Biochemist: An arginine stands among the largely hydrophobic strand residues of this site on the Bms1-type G domain of Xenopus laevis pre-rRNA-processing protein TSR1 homolog.

The target sequence is PPHLVIAISLHARAVKDDLFSLVQNNEGDILHVNDQIKGLLALVCPKVKQRWCFIQANRDDLCSLLDLAKVADTLLFLLDPQEGWDSYGDYCLSCLFAQGLPSYVLAVQGMNYIPIKKRADIKKQLSKVIENRFTDAKLFQLDTEQEAAVLIRQISTQKQR

The starting 92-residue minibinder is SRRVRRFARSLTRYFRRRGFNVDVKPASDNLVEVDLNDPDQRAAARFLVHELDPDFDFDKATEAYAFQVGGGIVYFLIFYRGKYALFRGELR

Structure prediction before any mutation:
């Protein structure tokens, strides 16, 4: 059966159109996505050894987000490079921790738009933010196809919950 | 899980009420499978996909999976021709 990945944007700025195009380019042909319900974005990648279903949760509908998280094989948390997560994202995390997390990964998009001189400081700040809520969590960059391939390999090889 | 077993029973009842002689079973902790190699289950899957998207060409479908979330929302996933489609809706 396919591996279900639910992407959860922990910051209002962490809702990016290119998440699924980066994954699609690494994992083969995107197929048909039935778009009958507003706010749902899904990508399914059948071409690799592991079959995938990537769904981006609608952060404006907390109940739907929490319900999707209950059936997820892996959560993909999307962070903002400058702030990590906003107050609403922090609240979502509290709800998710209370209901119990499956396996997860953390990713940030937009580091390539940060001046090179500032990137080390921003990564250091993000590490501190992450350590406040997550034990031993690894942060992945997700700006290029190669970085997406690294993330997908991590999801497919890491221990499941 | 108890959630996926409950959903499998619910989807089986949904199909049987519509005249399909099927028994939908869990495929994982979260997913059920509708076995497209079984002609009765294939007919049931075709019916459900048609209810969700009348324009979808089901003839090349090879695998079907489903899961349910809160509020009675069902996600239906169809693999075909090295591709696949994802449908979302309520069982009516």
């Amino acid at each position: 059966p396919p591996h279900l990945v639910i992407a959860i944007s922990l910051h209002a700025r962490a809702v990016k159109d290119d998440l699924f195009s980066l994954v699609q380019n690494n994992e083969g042909d995107i197929l048909h996505v039935n778009d009958q319900i507003k706010g749902l974005l899904a990508l399914v990648c059948p071409k690799v050894k592991q079959r995938w279903c990537f769904i981006q949760a609608n952060r404006d509908d907390l109940c739907s987000l929490l319900d999707l998280a209950k059936v997820a094989d892996t959560l993909l948390f999307l962070l903002d490079p400058q702030e990590g997560w906003d107050s609403y994202g922090d609240y979502c995390l509290s709800c998710l921790f209370a209901q119990g997390l499956p396996s997860y990964v953390l990713a940030v998009q937009g580091m390539n738009y940060i001046p090179i001189k500032k990137r080390a400081d921003i990564k250091k700040q993000l590490s501190k933010v992450i350590e406040n809520r997550f034990t031993d969590a690894k942060l992945f960059q997700l700006d290029t196809e190669q970085e997406a391939a690294v993330l997908i390999r991590q999801i497919s090889t890491q221990k499941q919950r | 899980s108890r959630r996926v077993r409950r959903f499998a029973r619910s989807l089986t009842r949904y199909f049987r009420r519509r005249g399909f002689n099927v028994d939908v079973k869990p495929a994982s902790d979260n997913l059920v499978e509708v076995d497209l190699n079984d002609p009765d289950q294939r007919a049931a899957a075709r019916f459900l996909v048609h209810e969700l998207d009348p324009d979808f060409d089901f003839d090349k479908a090879t695998e079907a999976y489903a899961f349910q979330v809160g509020g009675g929302i069902v996600y239906f996933l169809i693999f075909y021709r090295g591709k696949y489609a994802l449908f979302r809706g309520e069982l009516r």

How are its variants judged?

Structural biologist: Each is compared with the parent sequence, the best design so far. All structures and binding effects come from computer models, not measurements.

Biochemist: What happens with glutamate in place of the binder's Gln68, glutamine in place of Phe79 and alanine in place of Lys83?

Structural biologist: Gln68, on strand 2, grazes target Val71. Phe79, on strand 3, meets target Pro2, Pro46 and that arginine, Arg51, while Lys83, on strand 4, meets target Leu31. Predicted binding is reduced, so the parent stays. The binder shifts, and Gln79 hydrogen-bonds to Arg51 but loses both prolines, which may explain the cost.

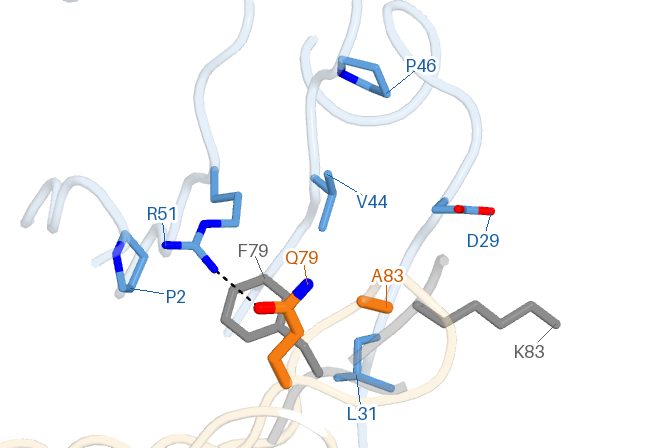
Glutamine in place of Phe79 and alanine in place of Lys83, with old side chains gray, new ones orange and target residues, including Leu31 and Arg51, blue. In every panel, a dashed line is a polar contact in that particular model; a bond that most other predictions lack is treated as absent in the text.

Biochemist: And tyrosine in place of Phe79, with threonine in place of Ala85?

Structural biologist: Phe79 has those same partners, and Ala85, on strand 4, brushes target Leu31. The modelled interaction gets slightly weaker. Tyr79 meets target Val44 and Arg51, and Thr85 reaches His32 and Asn34. However, the binder moves and loses contacts with target Ile37 and Ile55, perhaps offsetting those gains.

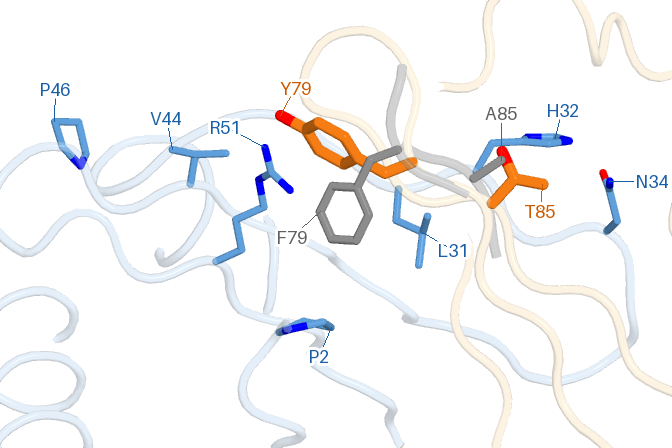
Tyrosine in place of Phe79 and threonine in place of Ala85, with target His32, Asn34, Val44 and Arg51.

Biochemist: What about glutamine in place of Phe79 alone?

Structural biologist: That removes the ring from the target's prolines and Arg51, and the variant is expected to be a weaker binder. In a shifted pose, Gln79 only skims target His32 and Arg51. The ring seems to help seat this parent.

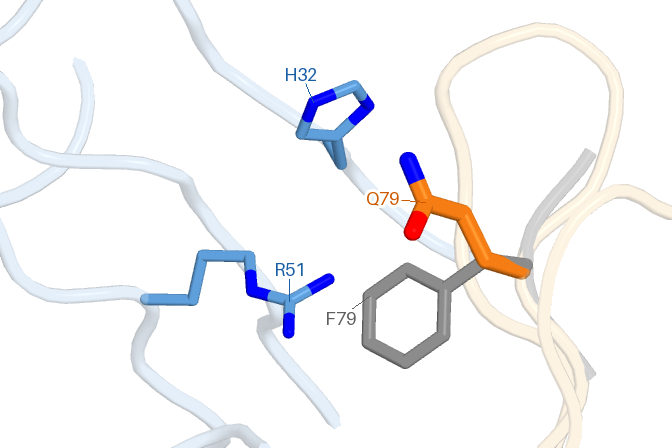
Glutamine in place of Phe79, with the old binder laid onto the new pose beside target His32 and Arg51.

Biochemist: What about alanine in place of Lys83 and valine in place of Leu86?

Structural biologist: On strand 4, Lys83 touches target Leu31, and Leu86 lies against Ala42 and Ile55. Predicted binding is improved, and this becomes the parent sequence. Ala83 grazes target Asp29 and Ile30, Val86 meets Leu41, and binder Tyr84 gains contact with Arg51. Smaller side chains may let the strand settle better, though neither replacement can be credited alone.

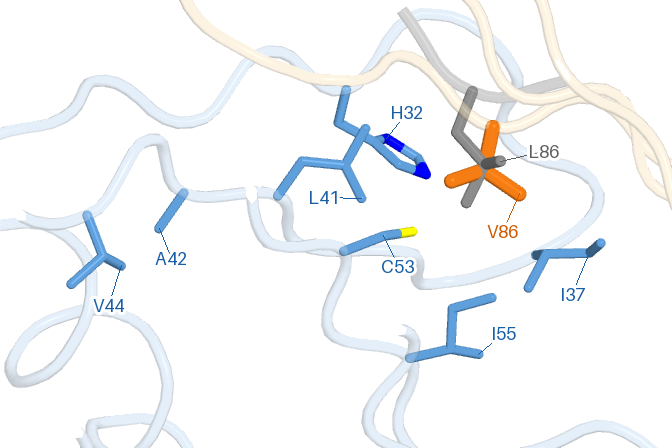
Valine in place of Leu86, with target Leu41, Ala42 and Ile55.

Biochemist: And glutamine in place of Phe79, asparagine in place of Arg81 and tryptophan in place of Phe87?

Structural biologist: Phe79 now touches only target Arg51, loop residue Arg81 has no steady partner, and Phe87, on strand 4, meets target Asn34. The modelled interaction gets stronger, and all three carry forward. Gln79 contacts target Val44 and hydrogen-bonds to Arg51, Asn81 stays free, and Trp87 brushes Asn34 and Ile37. Binder Tyr84 gains a backbone hydrogen bond with target His32. Glutamine may be acceptable now because the ring has already lost its proline contacts, but its companions could supply the gain.

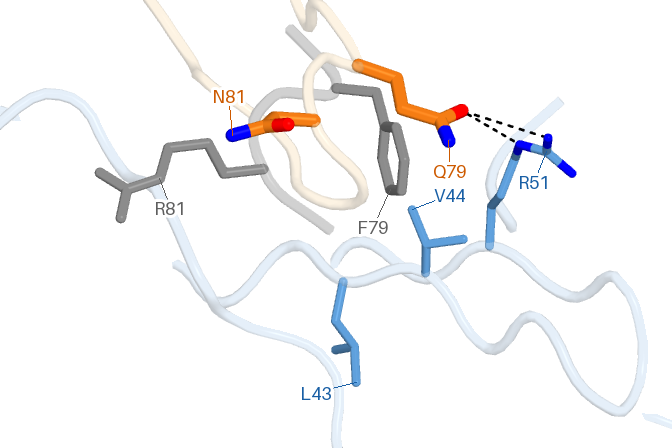
Glutamine in place of Phe79 and asparagine in place of Arg81, with target Leu43, Val44 and Arg51.

Biochemist: What follows from tryptophan in place of Gln79 and tyrosine in place of Val86?

Structural biologist: Gln79 engages target Val44 and Arg51, while Val86 now rests against Ile37 and Leu40 and pairs its backbone with Asn34. Predicted binding is greatly reduced. Trp79 keeps both neighbours without the hydrogen bond. Tyr86 hydrogen-bonds along the target loop from Asp35 to Ile37, but the backbone pairing disappears. The added bulk probably disturbs the fit despite the new contacts.

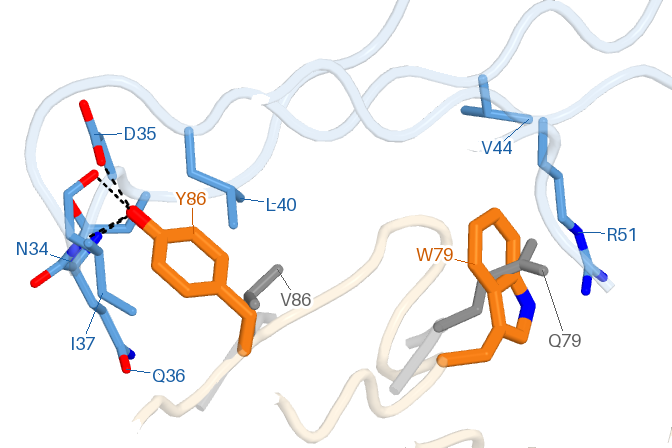
Tyrosine in place of Val86 and tryptophan in place of Gln79, with target Asn34, Asp35, Ile37 and Arg51.

Biochemist: How about tyrosine in place of Arg3, isoleucine in place of Gly70 and leucine in place of Tyr84?

Structural biologist: Arg3, on helix 1, touches target Lys70, and loop residue Gly70 grazes Asp67. Tyr84, on strand 4, spans target Pro2, Ala42, Leu43, Val44 and Arg51. This variant is expected to bind more weakly. Tyr3 finds no steady partner, Ile70 meets target Asp67 and Lys70, and Leu84 keeps only Pro2 and Ala42. Losing the broad ring is a plausible cause.

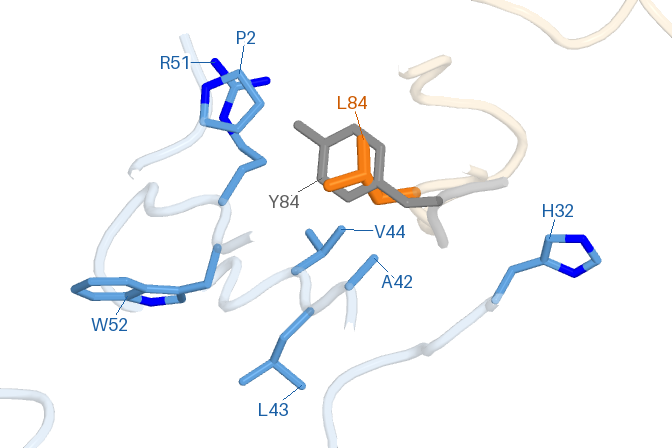
Leucine in place of Tyr84, with target Pro2, Ala42, Val44 and Arg51.

Biochemist: And arginine in place of Glu63, with leucine in place of Trp87?

Structural biologist: Glu63, on strand 2, forms a salt bridge with target Arg51, and Trp87 skims Asn34 and Ile37. The modelled interaction gets weaker. Leu87 contacts Ile37, but Arg63 has no stable partner and the binder shifts. Reversing the charge that complements Arg51 is the likelier problem.

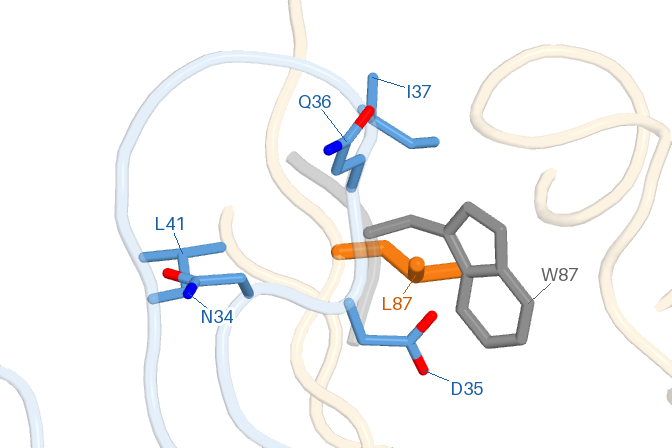
Leucine in place of Trp87, with target Asn34 and Ile37.

Biochemist: What does methionine in place of the binder's Leu31 do?

Structural biologist: That loop leucine touches target Pro2. Predicted binding is slightly improved, making this the parent sequence. Met31 reaches both Pro1 and Pro2, so its longer, flexible chain may follow their nonpolar rings better. Elsewhere, binder Gln79 loses its hydrogen bond to Arg51.

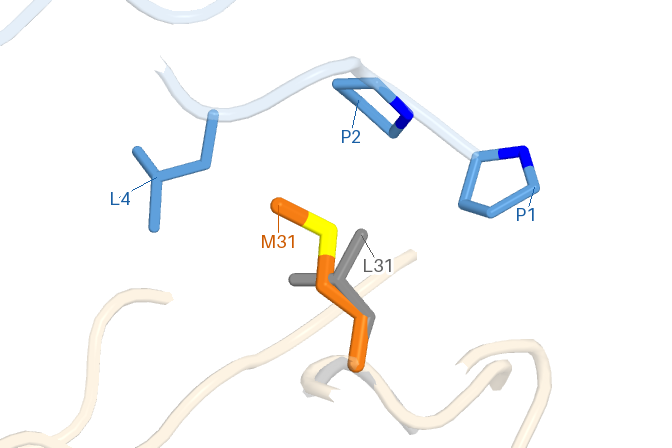
Methionine in place of Leu31, with target Pro1, Pro2 and Leu4.

Biochemist: And methionine in place of Tyr65?

Structural biologist: Tyr65, on strand 2, covers the same target prolines. Predicted binding is essentially unchanged, and the parent stays. Met65 retains only Pro1, suggesting that the aromatic ring is dispensable here.

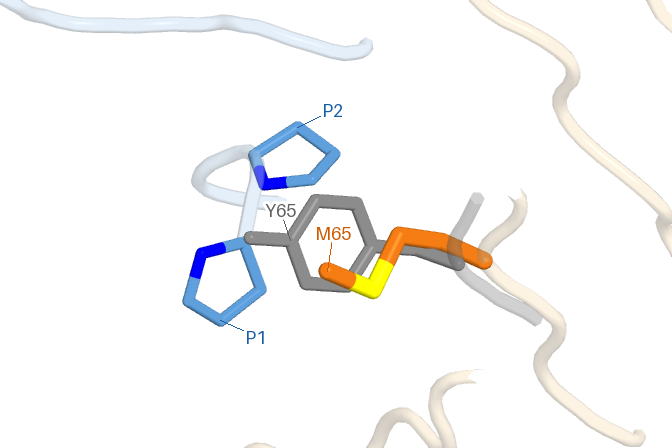
Methionine in place of Tyr65, with target Pro1 and Pro2.

Biochemist: What about glycine in place of Met31, glutamine in place of Glu63 and leucine in place of Tyr84?

Structural biologist: Met31 covers the target's first two prolines, Glu63 pairs with Arg51, and Tyr84 spans its patch, now with a backbone bond to target Asn34. A slightly weaker binder is expected. Gly31 loses contact, Gln63 holds Arg51 through a hydrogen bond, and Leu84 touches only Ala42 and Arg51. A new salt bridge from binder Glu33 to Arg51 may cushion these losses.

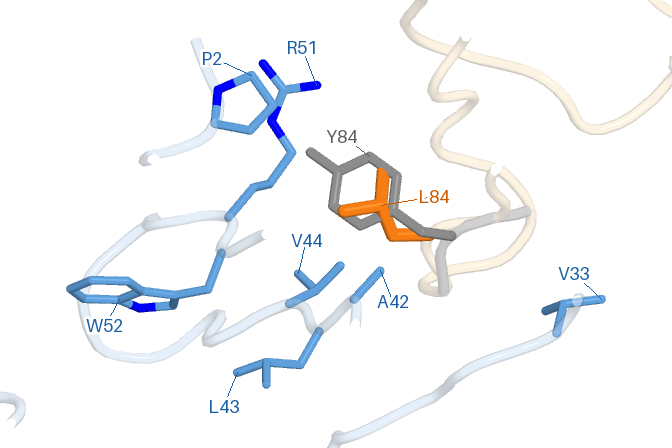
Leucine in place of Tyr84, with target Ala42, Leu43, Val44 and Arg51.

Biochemist: And glutamate in place of Arg3, with arginine in place of Gln79?

Structural biologist: Arg3 lies against target Lys70, and Gln79 against Val44. The modelled interaction is about the same, so neither is kept. Glu3 has no steady contact, while Arg79 retains Val44 but sits near the like-charged Arg51. A new hydrogen bond from binder Tyr84 to Arg51 might offset the repulsion.

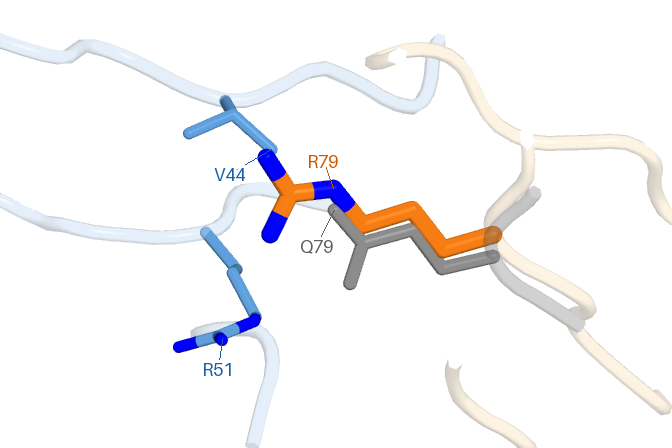
Arginine in place of Gln79, with target Val44 and Arg51.

Biochemist: How about phenylalanine in place of Met31, leucine in place of Tyr65 and valine in place of Tyr84?

Structural biologist: The first two cover target Pro1 and Pro2, and Tyr84 covers the patch around Val44. Predicted binding is reduced. Phe31 and Leu65 keep both prolines. Val84 forms backbone bonds with target Ile30 and His32, but its side chain reaches only Ala42, suggesting that the missing tyrosine matters most.

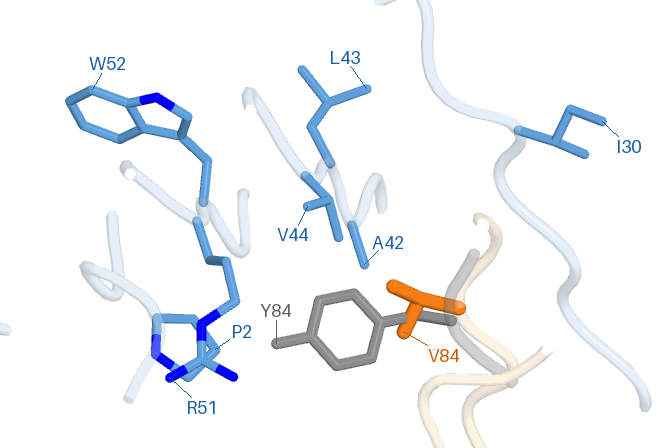
Valine in place of Tyr84, with target Ile30, Ala42, Val44 and Arg51.

Biochemist: And arginine in place of Gly70, with valine in place of Tyr84?

Structural biologist: Gly70 lightly contacts target Asp67, and Tyr84 has its broad patch and backbone bond. The modelled interaction gets much weaker. Arg70 gains a salt bridge with Asp67, but Val84 keeps only Ala42 and Arg51, without backbone pairing. That loss may combine with strain from replacing a loop glycine, though the effects cannot be separated.

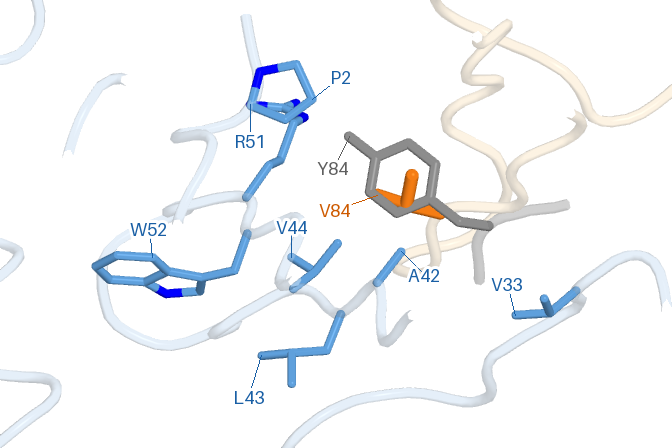
Valine in place of Tyr84, with target Pro2, Ala42, Val44 and Arg51.

Biochemist: Which design comes out best overall?

Structural biologist: The one carrying Met31, Gln79, Asn81, Ala83, Val86 and Trp87. It is expected to be a much stronger binder than the start, and its interface is predicted with confidence.

Its sequence is SRRVRRFARSLTRYFRRRGFNVDVKPASDNMVEVDLNDPDQRAAARFLVHELDPDFDFDKATEAYAFQVGGGIVYFLIQYNGAYAVWRGELR

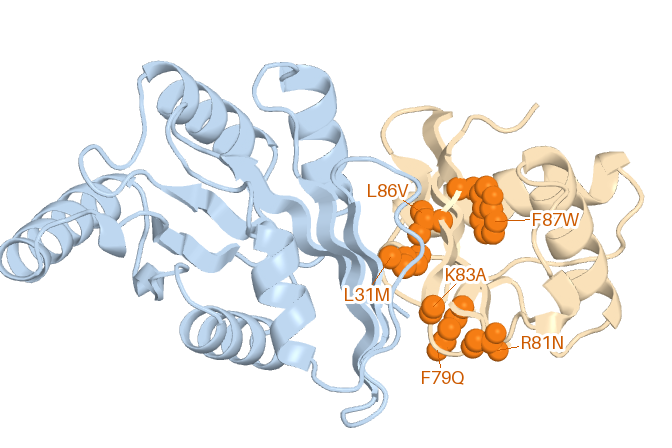
The final complex, with the target pale blue, the binder pale orange and side chains that differ from the start as orange spheres.

Biochemist: So what does this target want from a binder?

Structural biologist: The predictions favor a largely hydrophobic sheet face. Binder Tyr84 covers the target strand around Val44, supported by Phe67, Val69, Tyr75 and Leu77 against target Leu4, Leu40, Cys53, Ile55 and Leu68. They favor nonpolar side chains at binder positions 31 and 65 for the target's terminal prolines, and compact ones at 83 and 86, taken together. Among polar contacts, binder Glu63 complements target Arg51, and binder Asn30 hydrogen-bonds to target Val71 and Asp73. What suits position 79 depends on the surrounding sequence.

They disfavor shrinking Tyr84, reversing the charge at 63, adding bulk at 79 and 86 together, and possibly replacing Gly70, although each of these warnings rests on variants with several replacements.